A nanobody against a DUF3467 domain-containing protein, one variant at a time

The target is a DUF3467 domain-containing protein from Spirochaetota.

Target sequence: MKLHSIDQIVKKDIPLQYRNEYSAVGDIELSQGEKSRIPIVFSVEMEPSGNLKINVKVLERISYPLLPVIRALKEEIKQLQHEGKLL

Starting nanobody: EVQLQASGGGFVQPGGSLRLSCAASGSILSLAAVGWFRQAPGKEREFVSAIQTGGGGYSYYADSVKGRFTISRDNSKNTVYLQMNSLRAEDTATYYCAPLDSLLDDDGDDYWGQGTQVTVSS

The two are predicted to dock like this:
């Protein structure tokens, strides 16, 4: 499994300073080169400790173990946040 | 908080069409996306389609409905529609709409409302 990108990122208009919520699409390559674009939602929250909390939900069932997919998505979201691309 | 109400279900013969409406209590532009889900008796709720209501209107479809269902939005009416064509018996279910980001919470069934029944039968 390879995560190519997170595309079509749309931010929910909410009046919170410590938490943002998004709709997006994960562009993943499953086993044997099978490509899938999966709808996801995720949140990025600043905890009181100063650490980021990231939650992700994959909205459609996929024929691949979910835990590795969630891990890859969280890592990419962390990177996008670090690069200032989750506006 | 924006609340969503599904309507427009009914009885239809195979090959027929129905249009479902998902009416919002406020602006759908403030949501990231709205999704349709369905649940048949004895089965798990499954994803059907979604549209990003904030931003450019990107649409997603489950493979089982691609080419037969079309999701759309009317921002002036704060409503999302699901046009269902070429209906089949396996499309029989209660259909629900919800803001997709509400699914990030761990509360189970609190977001689904009453839904609207679609029955496809000869």
């Amino acid at each position: 499994m390879k995560l190519h990108s997170i595309d079509q990122i749309v931010k929910k208009d909410i009046p919170l300073q410590y938490r943002n919520e998004y709709s997006a699409v994960g562009d993943i390559e499953l086993s044997q080169g099978e490509k899938s674009r999966i709808p996801i939602v995720f949140s990025v929250e600043m905890e009181p400790s100063g650490n980021l909390k990231i939650n992700v939900k994959v909205l459609e069932r996929i024929s691949y173990p979910l835990l590795p997919v969630i891990r890859a998505l969280k890592e990419e979201i962390k990177q996008l946040q670090h690069e200032g691309k989750l506006l | 908080e924006v609340q969503l109400q599904a309507s427009g279900g009914g009885f239809v013969q195979p090959g027929g069409s129905l249009r479902l409406s998902c009416a919002a209590s406020g602006s759908i532009l403030s949501l990231a996306a709205v999704g349709w889900f369905r649940q048949a008796p004895g089965k798990e709720r499954e994803f059907v389609s979604a549209i990003q209501t904030g931003g450019g209107g990107y649409s997603y479809y489950a493979d089982s409905v691609k080419g037969r269902f079309t999701i759309s939005r009317d921002n002036s009416k704060n409503t999302v529609y699901l046009q269902m064509n070429s209906l089949r018996a396996e499309d029989t279910a209660t259909y629900y709409c919800a803001p997709l980001d509400s699914l990030l919470d761990d509360d189970g069934d609190d977001y689904w409302g009453q839904g609207t029944q679609v029955t496809v039968s000869s």

Everything said here about structure and binding was computed from models of the interface, and none of it was measured in an experiment. Residues are numbered sequentially along each chain as shown, not by an antibody scheme.

The first variant combined S to A at position 30 with Y to D at position 58. As a variant of the starting design, it is predicted to be a weaker binder of the target. In the start, the backbone of S30, in CDR1, hydrogen-bonded to the target's D13, and Y58, in CDR2, packed against the target's Q8 and V25 and hydrogen-bonded to its R37. A30 kept only glancing contact with K12 and D13, while D58 reached Q8 alone. Aspartate is small and charged, so it probably could not replace the tyrosine's broad contact, though the two swaps were not tested apart.

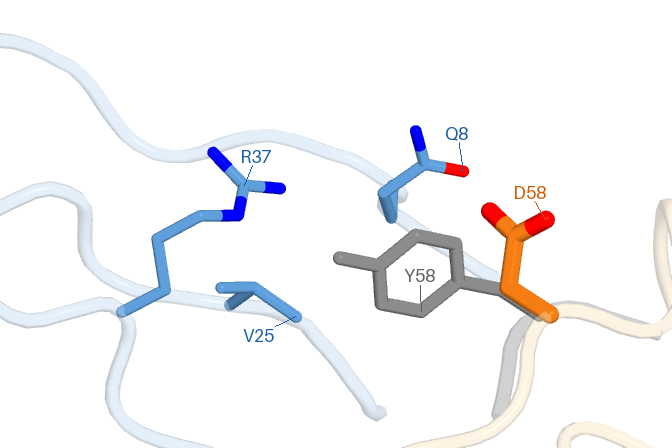
Close-up of Y58D, with the old side chain in gray, the new one in orange and the target's Q8, V25 and R37 in blue. The close-ups each come from a single predicted structure, whose polar contacts are dashed; the text follows the consensus of the predictions, so the two can differ.

Next came Y to R at position 58 together with L to I at position 104. Judged against the best design so far, still the start, this variant's predicted hold on the target is much looser. L104, in CDR3, had packed on the target's E21, V41, F42, S43, N55 and V56. With both swaps in place, the model gave no trustworthy placement of the binder, so there are no new contacts to read. Arginine lacks the aromatic ring of Y58, which may matter, but this variant alone cannot say which swap did the harm.

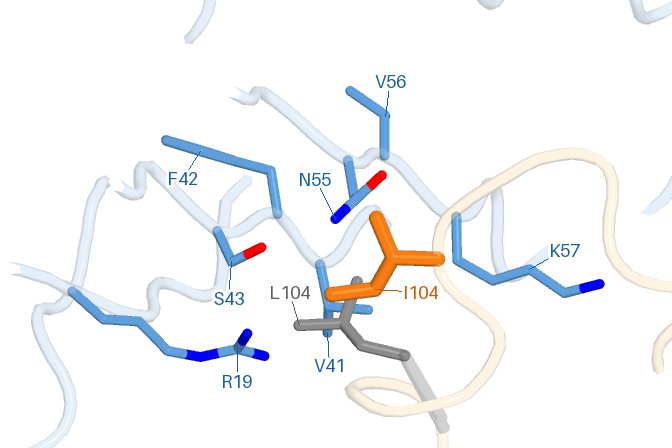
Close-up of L104I, with the target's R19, V41, F42, S43, N55, V56 and K57.

The third variant made the swap L to I at position 104 by itself. Following it, this binder is expected to bind the target more tightly, and I104 was carried forward. The isoleucine still packed on E21, V41, F42, S43 and N55 of the target, giving up only V56. Both side chains are greasy and similar in size, so the contacts do not explain the gain. The result does point to Y58R as the source of the previous variant's trouble.

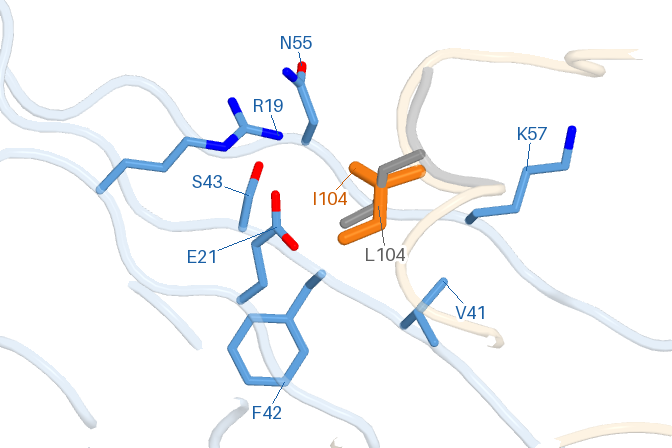
Close-up of L104I, with the target's R19, E21, V41, F42, S43, N55 and K57.

Then S to T at position 30 was paired with D to L at position 101. This variant was scored against the best design so far, and its predicted binding was judged better, so both swaps were kept. D101, in CDR3, had formed a salt bridge with the target's K12 but sat near E21, which carries the same negative charge. L101 packed on K12, E21, Y22, S23 and V41 instead. Wider contact and the end of that repulsion are a likely reason for the gain. T30 lost the backbone hydrogen bond to D13 and only brushed the target, and its share of the effect is unknown.

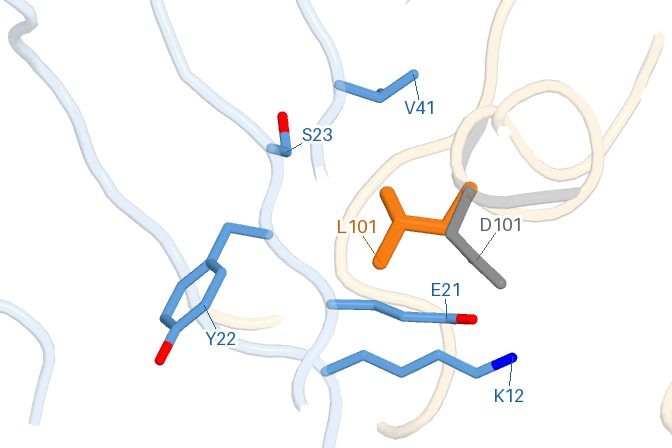
Close-up of D101L, with the target's K12, E21, Y22, S23 and V41.

The next swap was D to I at position 105. As a variant of the best design so far, it is predicted to be a much weaker binder of the target. D105, in CDR3, made a salt bridge with the target's R19 and a hydrogen bond to N55, despite lying close to the like-charged E21. I105 merely packed on E21. An uncharged, greasy side chain can make neither of the lost polar contacts, which probably accounts for the drop.

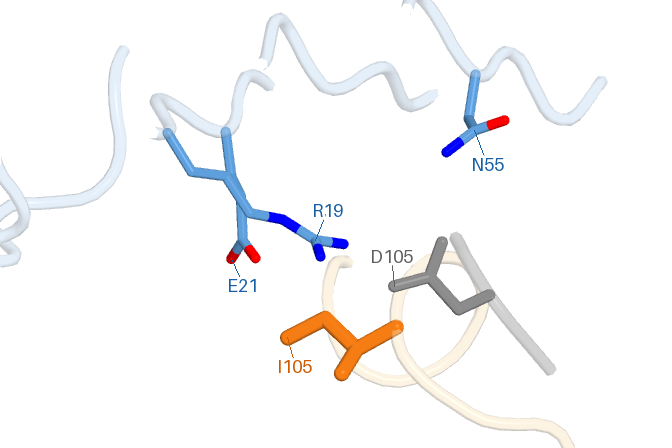
Close-up of D105I, with the target's R19, E21 and N55.

At position 52, in CDR2, Q was changed to R. Judged against the best design so far, the variant's predicted hold on the target is far looser. Q52 had used its side chain to hydrogen-bond to the backbone of the target's Q8 and to S23, while also packing on V10. The model found no dependable arrangement for the arginine version. A longer, charged side chain may simply not suit the place glutamine filled.

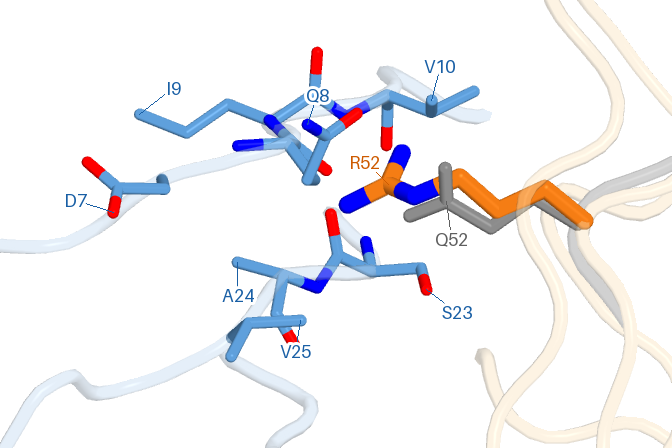
Close-up of Q52R, laid onto the earlier design's pose, with the target's D7, Q8, I9, V10, S23, A24 and V25.

The same position was then changed from Q to L. Following this swap, the binder is expected to bind the target far less tightly. Again the predicted complex was too uncertain to yield contacts. Leucine could in principle pack on V10, but its side chain cannot hydrogen-bond to Q8 or S23, and that loss is the likeliest cause.

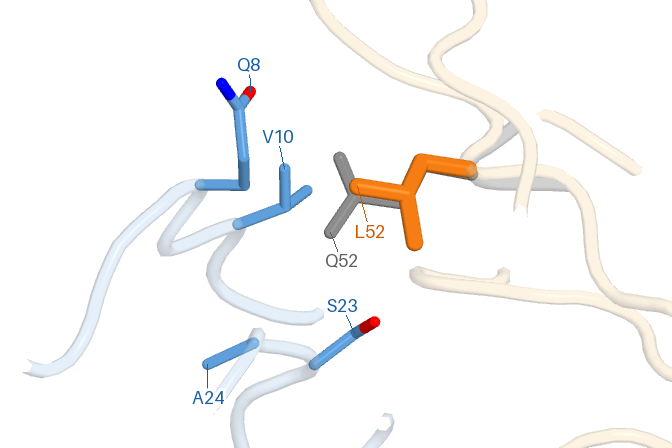
Close-up of Q52L, laid onto the earlier design's pose, with the target's Q8, V10, S23 and A24.

Another pair followed: L to M at position 31 and Y to I at position 58. The variant was scored against the best design so far, and its predicted binding was judged much worse. L31, in CDR1, had only skimmed the target's K12, and M31 held no lasting contact. Y58 had been packing on Q8 and V25, whereas I58 kept only Q8. Elsewhere, Q52 lost its hydrogen bond to S23. Isoleucine is greasy but has no ring, so it may cover too little here, although the paired swap leaves that open.

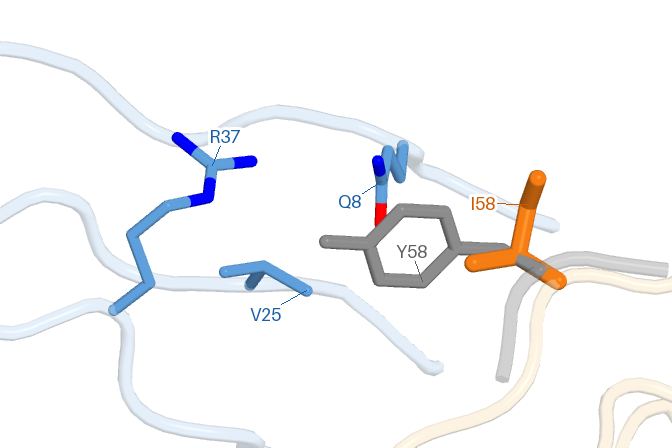
Close-up of Y58I, with the target's Q8, V25 and R37.

In CDR1, A was changed to K at position 32. As a variant of the best design so far, it is predicted to be a stronger binder of the target, and K32 was carried forward. The alanine had packed only on the target's K12, and the lysine packed on V10 as well. Q52 regained a hydrogen bond to the backbone of S23, and the backbone of L103 gained one to K57. The longer side chain probably helps by reaching further, even with a target lysine nearby.

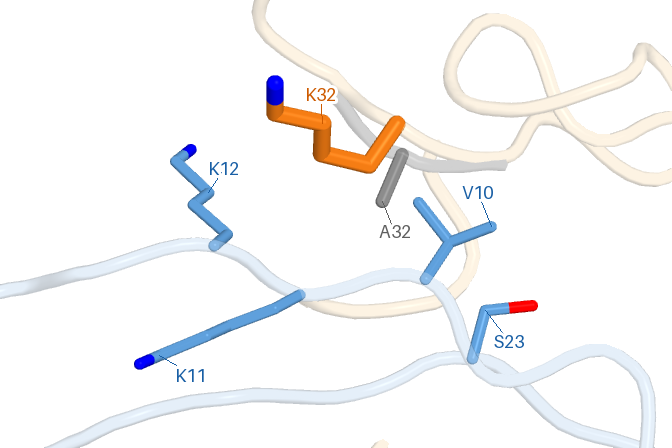
Close-up of A32K, with the target's V10, K11, K12 and S23.

The next swap, L to D at position 101, restored the residue of the starting design. Judged against the best design so far, this variant's predicted hold on the target is far looser. L101 had been packing on K12, E21, Y22, S23 and V41. With aspartate there, the model could not place the binder reliably. The likely reason is the loss of greasy contact, along with a negative charge brought back near E21.

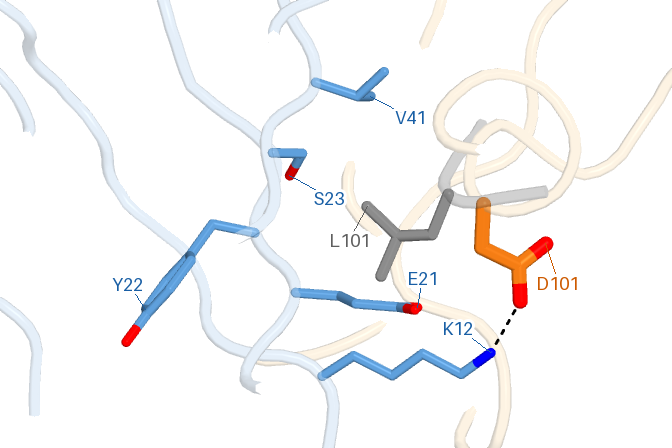
Close-up of L101D, with the target's K12, E21, Y22, S23 and V41.

Two CDR3 swaps then came together, L to V at position 101 and D to Y at position 105. Following them, the binder is expected to bind the target much less tightly. V101, a shorter side chain, still packed on K12, E21 and Y22 but lost S23 and V41. Y105 hydrogen-bonded to S43 in place of the salt bridge with R19 and the hydrogen bond to N55. Tyrosine has no negative charge to offer R19, which may be the larger loss, but the swaps were not separated.

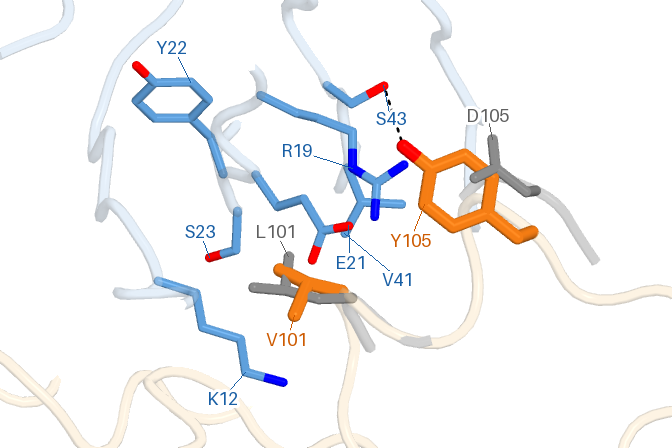
Close-up of L101V and D105Y, with the target's K12, R19, E21, Y22, S23, V41 and S43.

Further CDR3 swaps were L to F at position 100 and D to R at position 106. This variant was scored against the best design so far, and its predicted binding was judged far worse. L100 had packed on the target's L59, and D106 had lightly touched K57. No trustworthy pose came out of the model. Arginine near K57 would set two positive charges close together, and phenylalanine is bulkier than leucine, but nothing here shows which mattered.

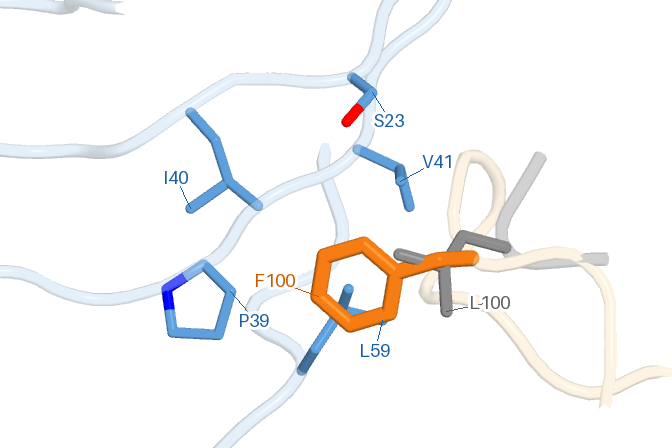
Close-up of L100F, laid onto the earlier design's pose, with the target's S23, P39, I40, V41 and L59.

Position 32 was visited again, this time with K to F. As a variant of the best design so far, it is predicted to be a much weaker binder of the target. F32 packed on V10, K11 and K12, one residue more than K32 had reached, so the contacts do not explain the fall. Evidently, a large side chain is not enough at this spot.

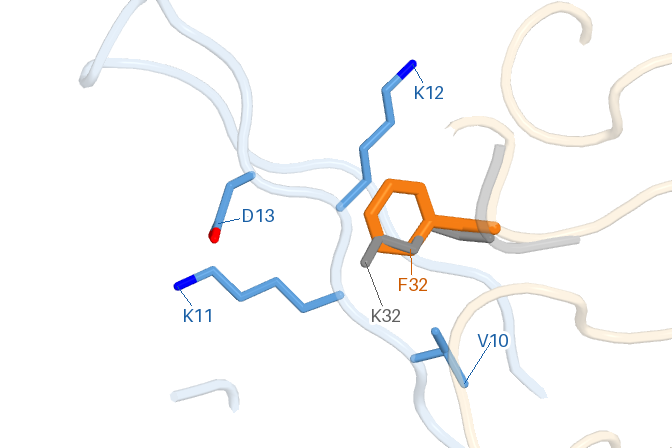
Close-up of K32F, with the target's V10, K11, K12 and D13.

Phenylalanine was next placed at two CDR3 positions, L to F at 101 and I to F at 104. Judged against the best design so far, the variant's predicted hold on the target is looser. F101 lost V41 but kept its other neighbors, and F104 kept its contacts and added K57. K32 even gained a salt bridge with D13. Against that, D105 lost its salt bridge with R19, and Q52 and L103 each lost a hydrogen bond. The bulkier rings may have disturbed these polar contacts.

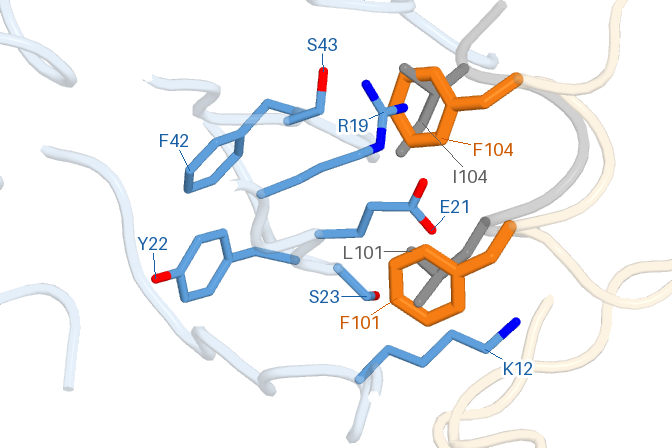
Close-up of L101F and I104F, with the target's K12, R19, E21, Y22, S23, F42 and S43.

The next swap was T to D at position 30. Following it, the binder is expected to bind the target about as tightly as the best design so far, which was left unchanged. Both T30 and D30 only grazed K12. Y60, in the framework, gained contacts with A24 and V25, with no clear benefit. A side chain that touches so little can probably change without much consequence.

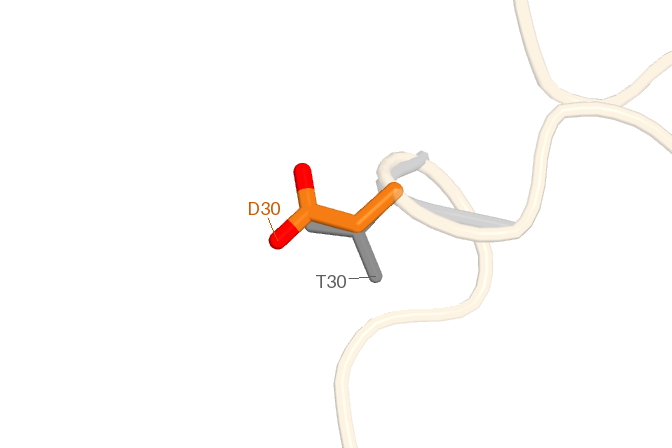
Close-up of T30D, where no target residue lies close enough to be drawn.

T to F at position 30 was then joined with L to G at position 101. The variant was scored against the best design so far, and its predicted binding was judged far worse. The predicted complex was too unsure to give contacts. Glycine has no side chain to pack where L101 had covered five target residues, which is a likely cause, though F30 may have contributed.

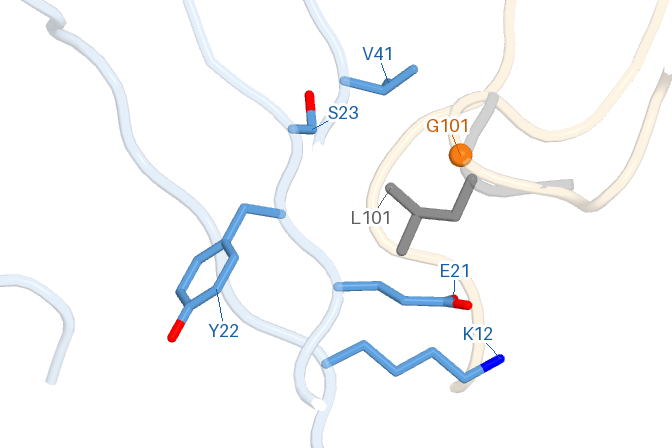
Close-up of L101G, laid onto the earlier design's pose, with the target's K12, E21, Y22, S23 and V41.

L to D at position 101 returned, now with D to G at position 106. As a variant of the best design so far, it is predicted to be a much weaker binder of the target, again without a dependable pose. L101D alone had already done as badly, so the aspartate is explanation enough, and the variant says little about G106.

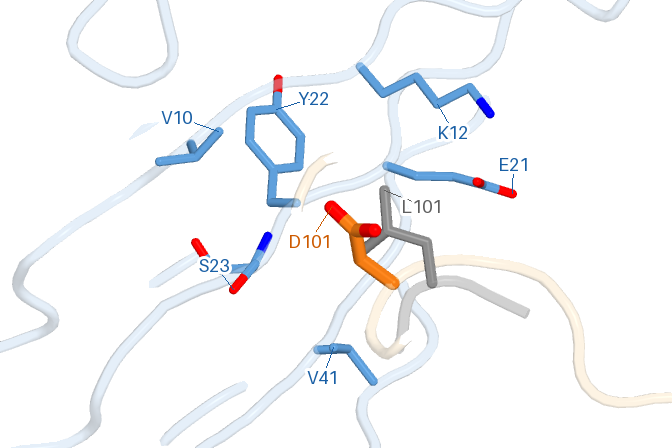
Close-up of L101D, laid onto the earlier design's pose, with the target's V10, K12, E21, Y22, S23 and V41.

In CDR2, G was changed to I at position 54. Judged against the best design so far, the variant's predicted hold on the target is looser. G54 had just touched V10, and I54 packed on it properly. However, Q52 lost its hydrogen bonds to S23, and F47 lost its packing on L59. The added greasy contact probably did not repay those losses.

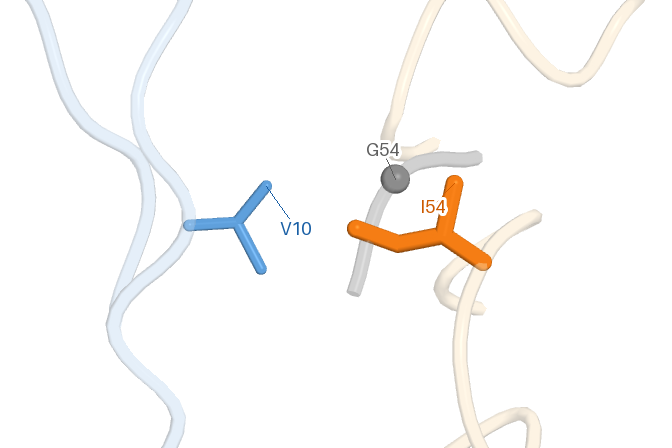
Close-up of G54I, with the target's V10.

The last swap was A to Y at position 33, in CDR1. Following it, the binder is expected to bind the target far less tightly. A33 had made slight contact with S23, and the model could not settle the tyrosine version against the target. A small side chain probably suits this position, where a large one may crowd its surroundings.

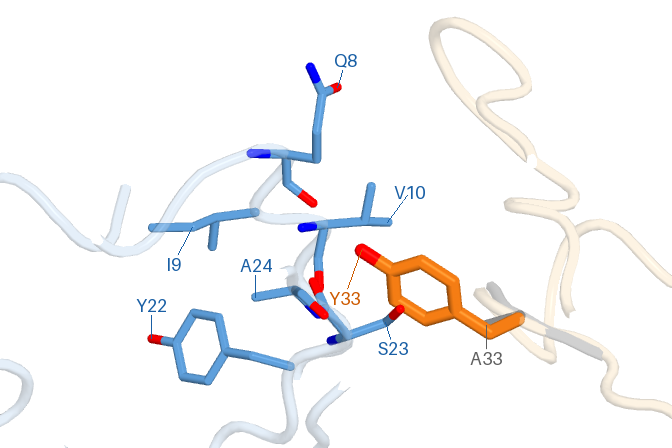
Close-up of A33Y, laid onto the earlier design's pose, with the target's Q8, I9, V10, Y22, S23 and A24.

The best design overall is the one that carries T30, K32, L101 and I104, and it is predicted to bind far better than the start.

Final nanobody: EVQLQASGGGFVQPGGSLRLSCAASGSILTLKAVGWFRQAPGKEREFVSAIQTGGGGYSYYADSVKGRFTISRDNSKNTVYLQMNSLRAEDTATYYCAPLLSLIDDDGDDYWGQGTQVTVSS

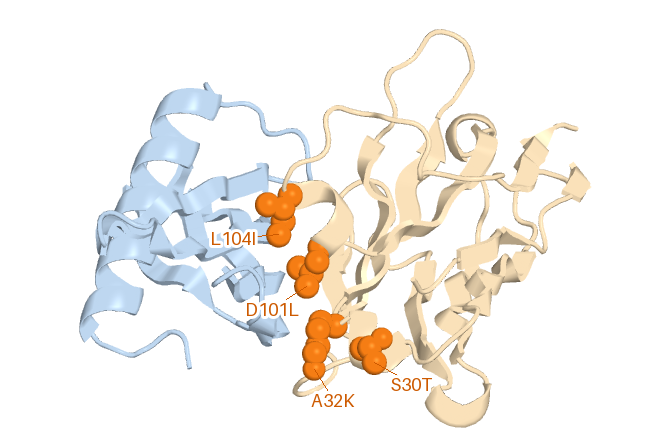
The whole final complex, with the target in pale blue, the binder in pale orange and the side chains that differ from the start as orange spheres.

For this target, the predictions favor a greasy CDR3 center flanked by precise polar contacts. Position 101 wants leucine, which lies over K12, E21, Y22, S23 and V41. Aspartate failed there on its own, and valine, phenylalanine and glycine all did worse in company with other swaps. Position 104 favors isoleucine, slightly different in shape from leucine, against E21, V41, F42 and S43. Position 105 should keep its aspartate for R19 and N55, since isoleucine alone cost a great deal.

In CDR2, Q52 appears hard to replace, because it both hydrogen-bonds to Q8 and S23 and packs on V10. Neither a charged nor a greasy substitute served. Y58 also looks worth keeping for its contact with Q8 and V25. Arginine is the clearest failure there, while the evidence against aspartate and isoleucine is clouded by their partner swaps. Glycine is preferred at 54.

In CDR1, position 32 favors lysine over alanine or phenylalanine, for reasons the contacts only partly show. Position 33 should not take a tyrosine, and position 30 seems tolerant of threonine or aspartate. E44, which pairs with the target's R61, and F47 and Y60, which pack around P39 and E60, were never varied, so keeping them is the cautious choice. Above all, the predictions advise against negative charge at position 101 near E21, and against trading the polar contacts of Q52 and D105 for greasy bulk.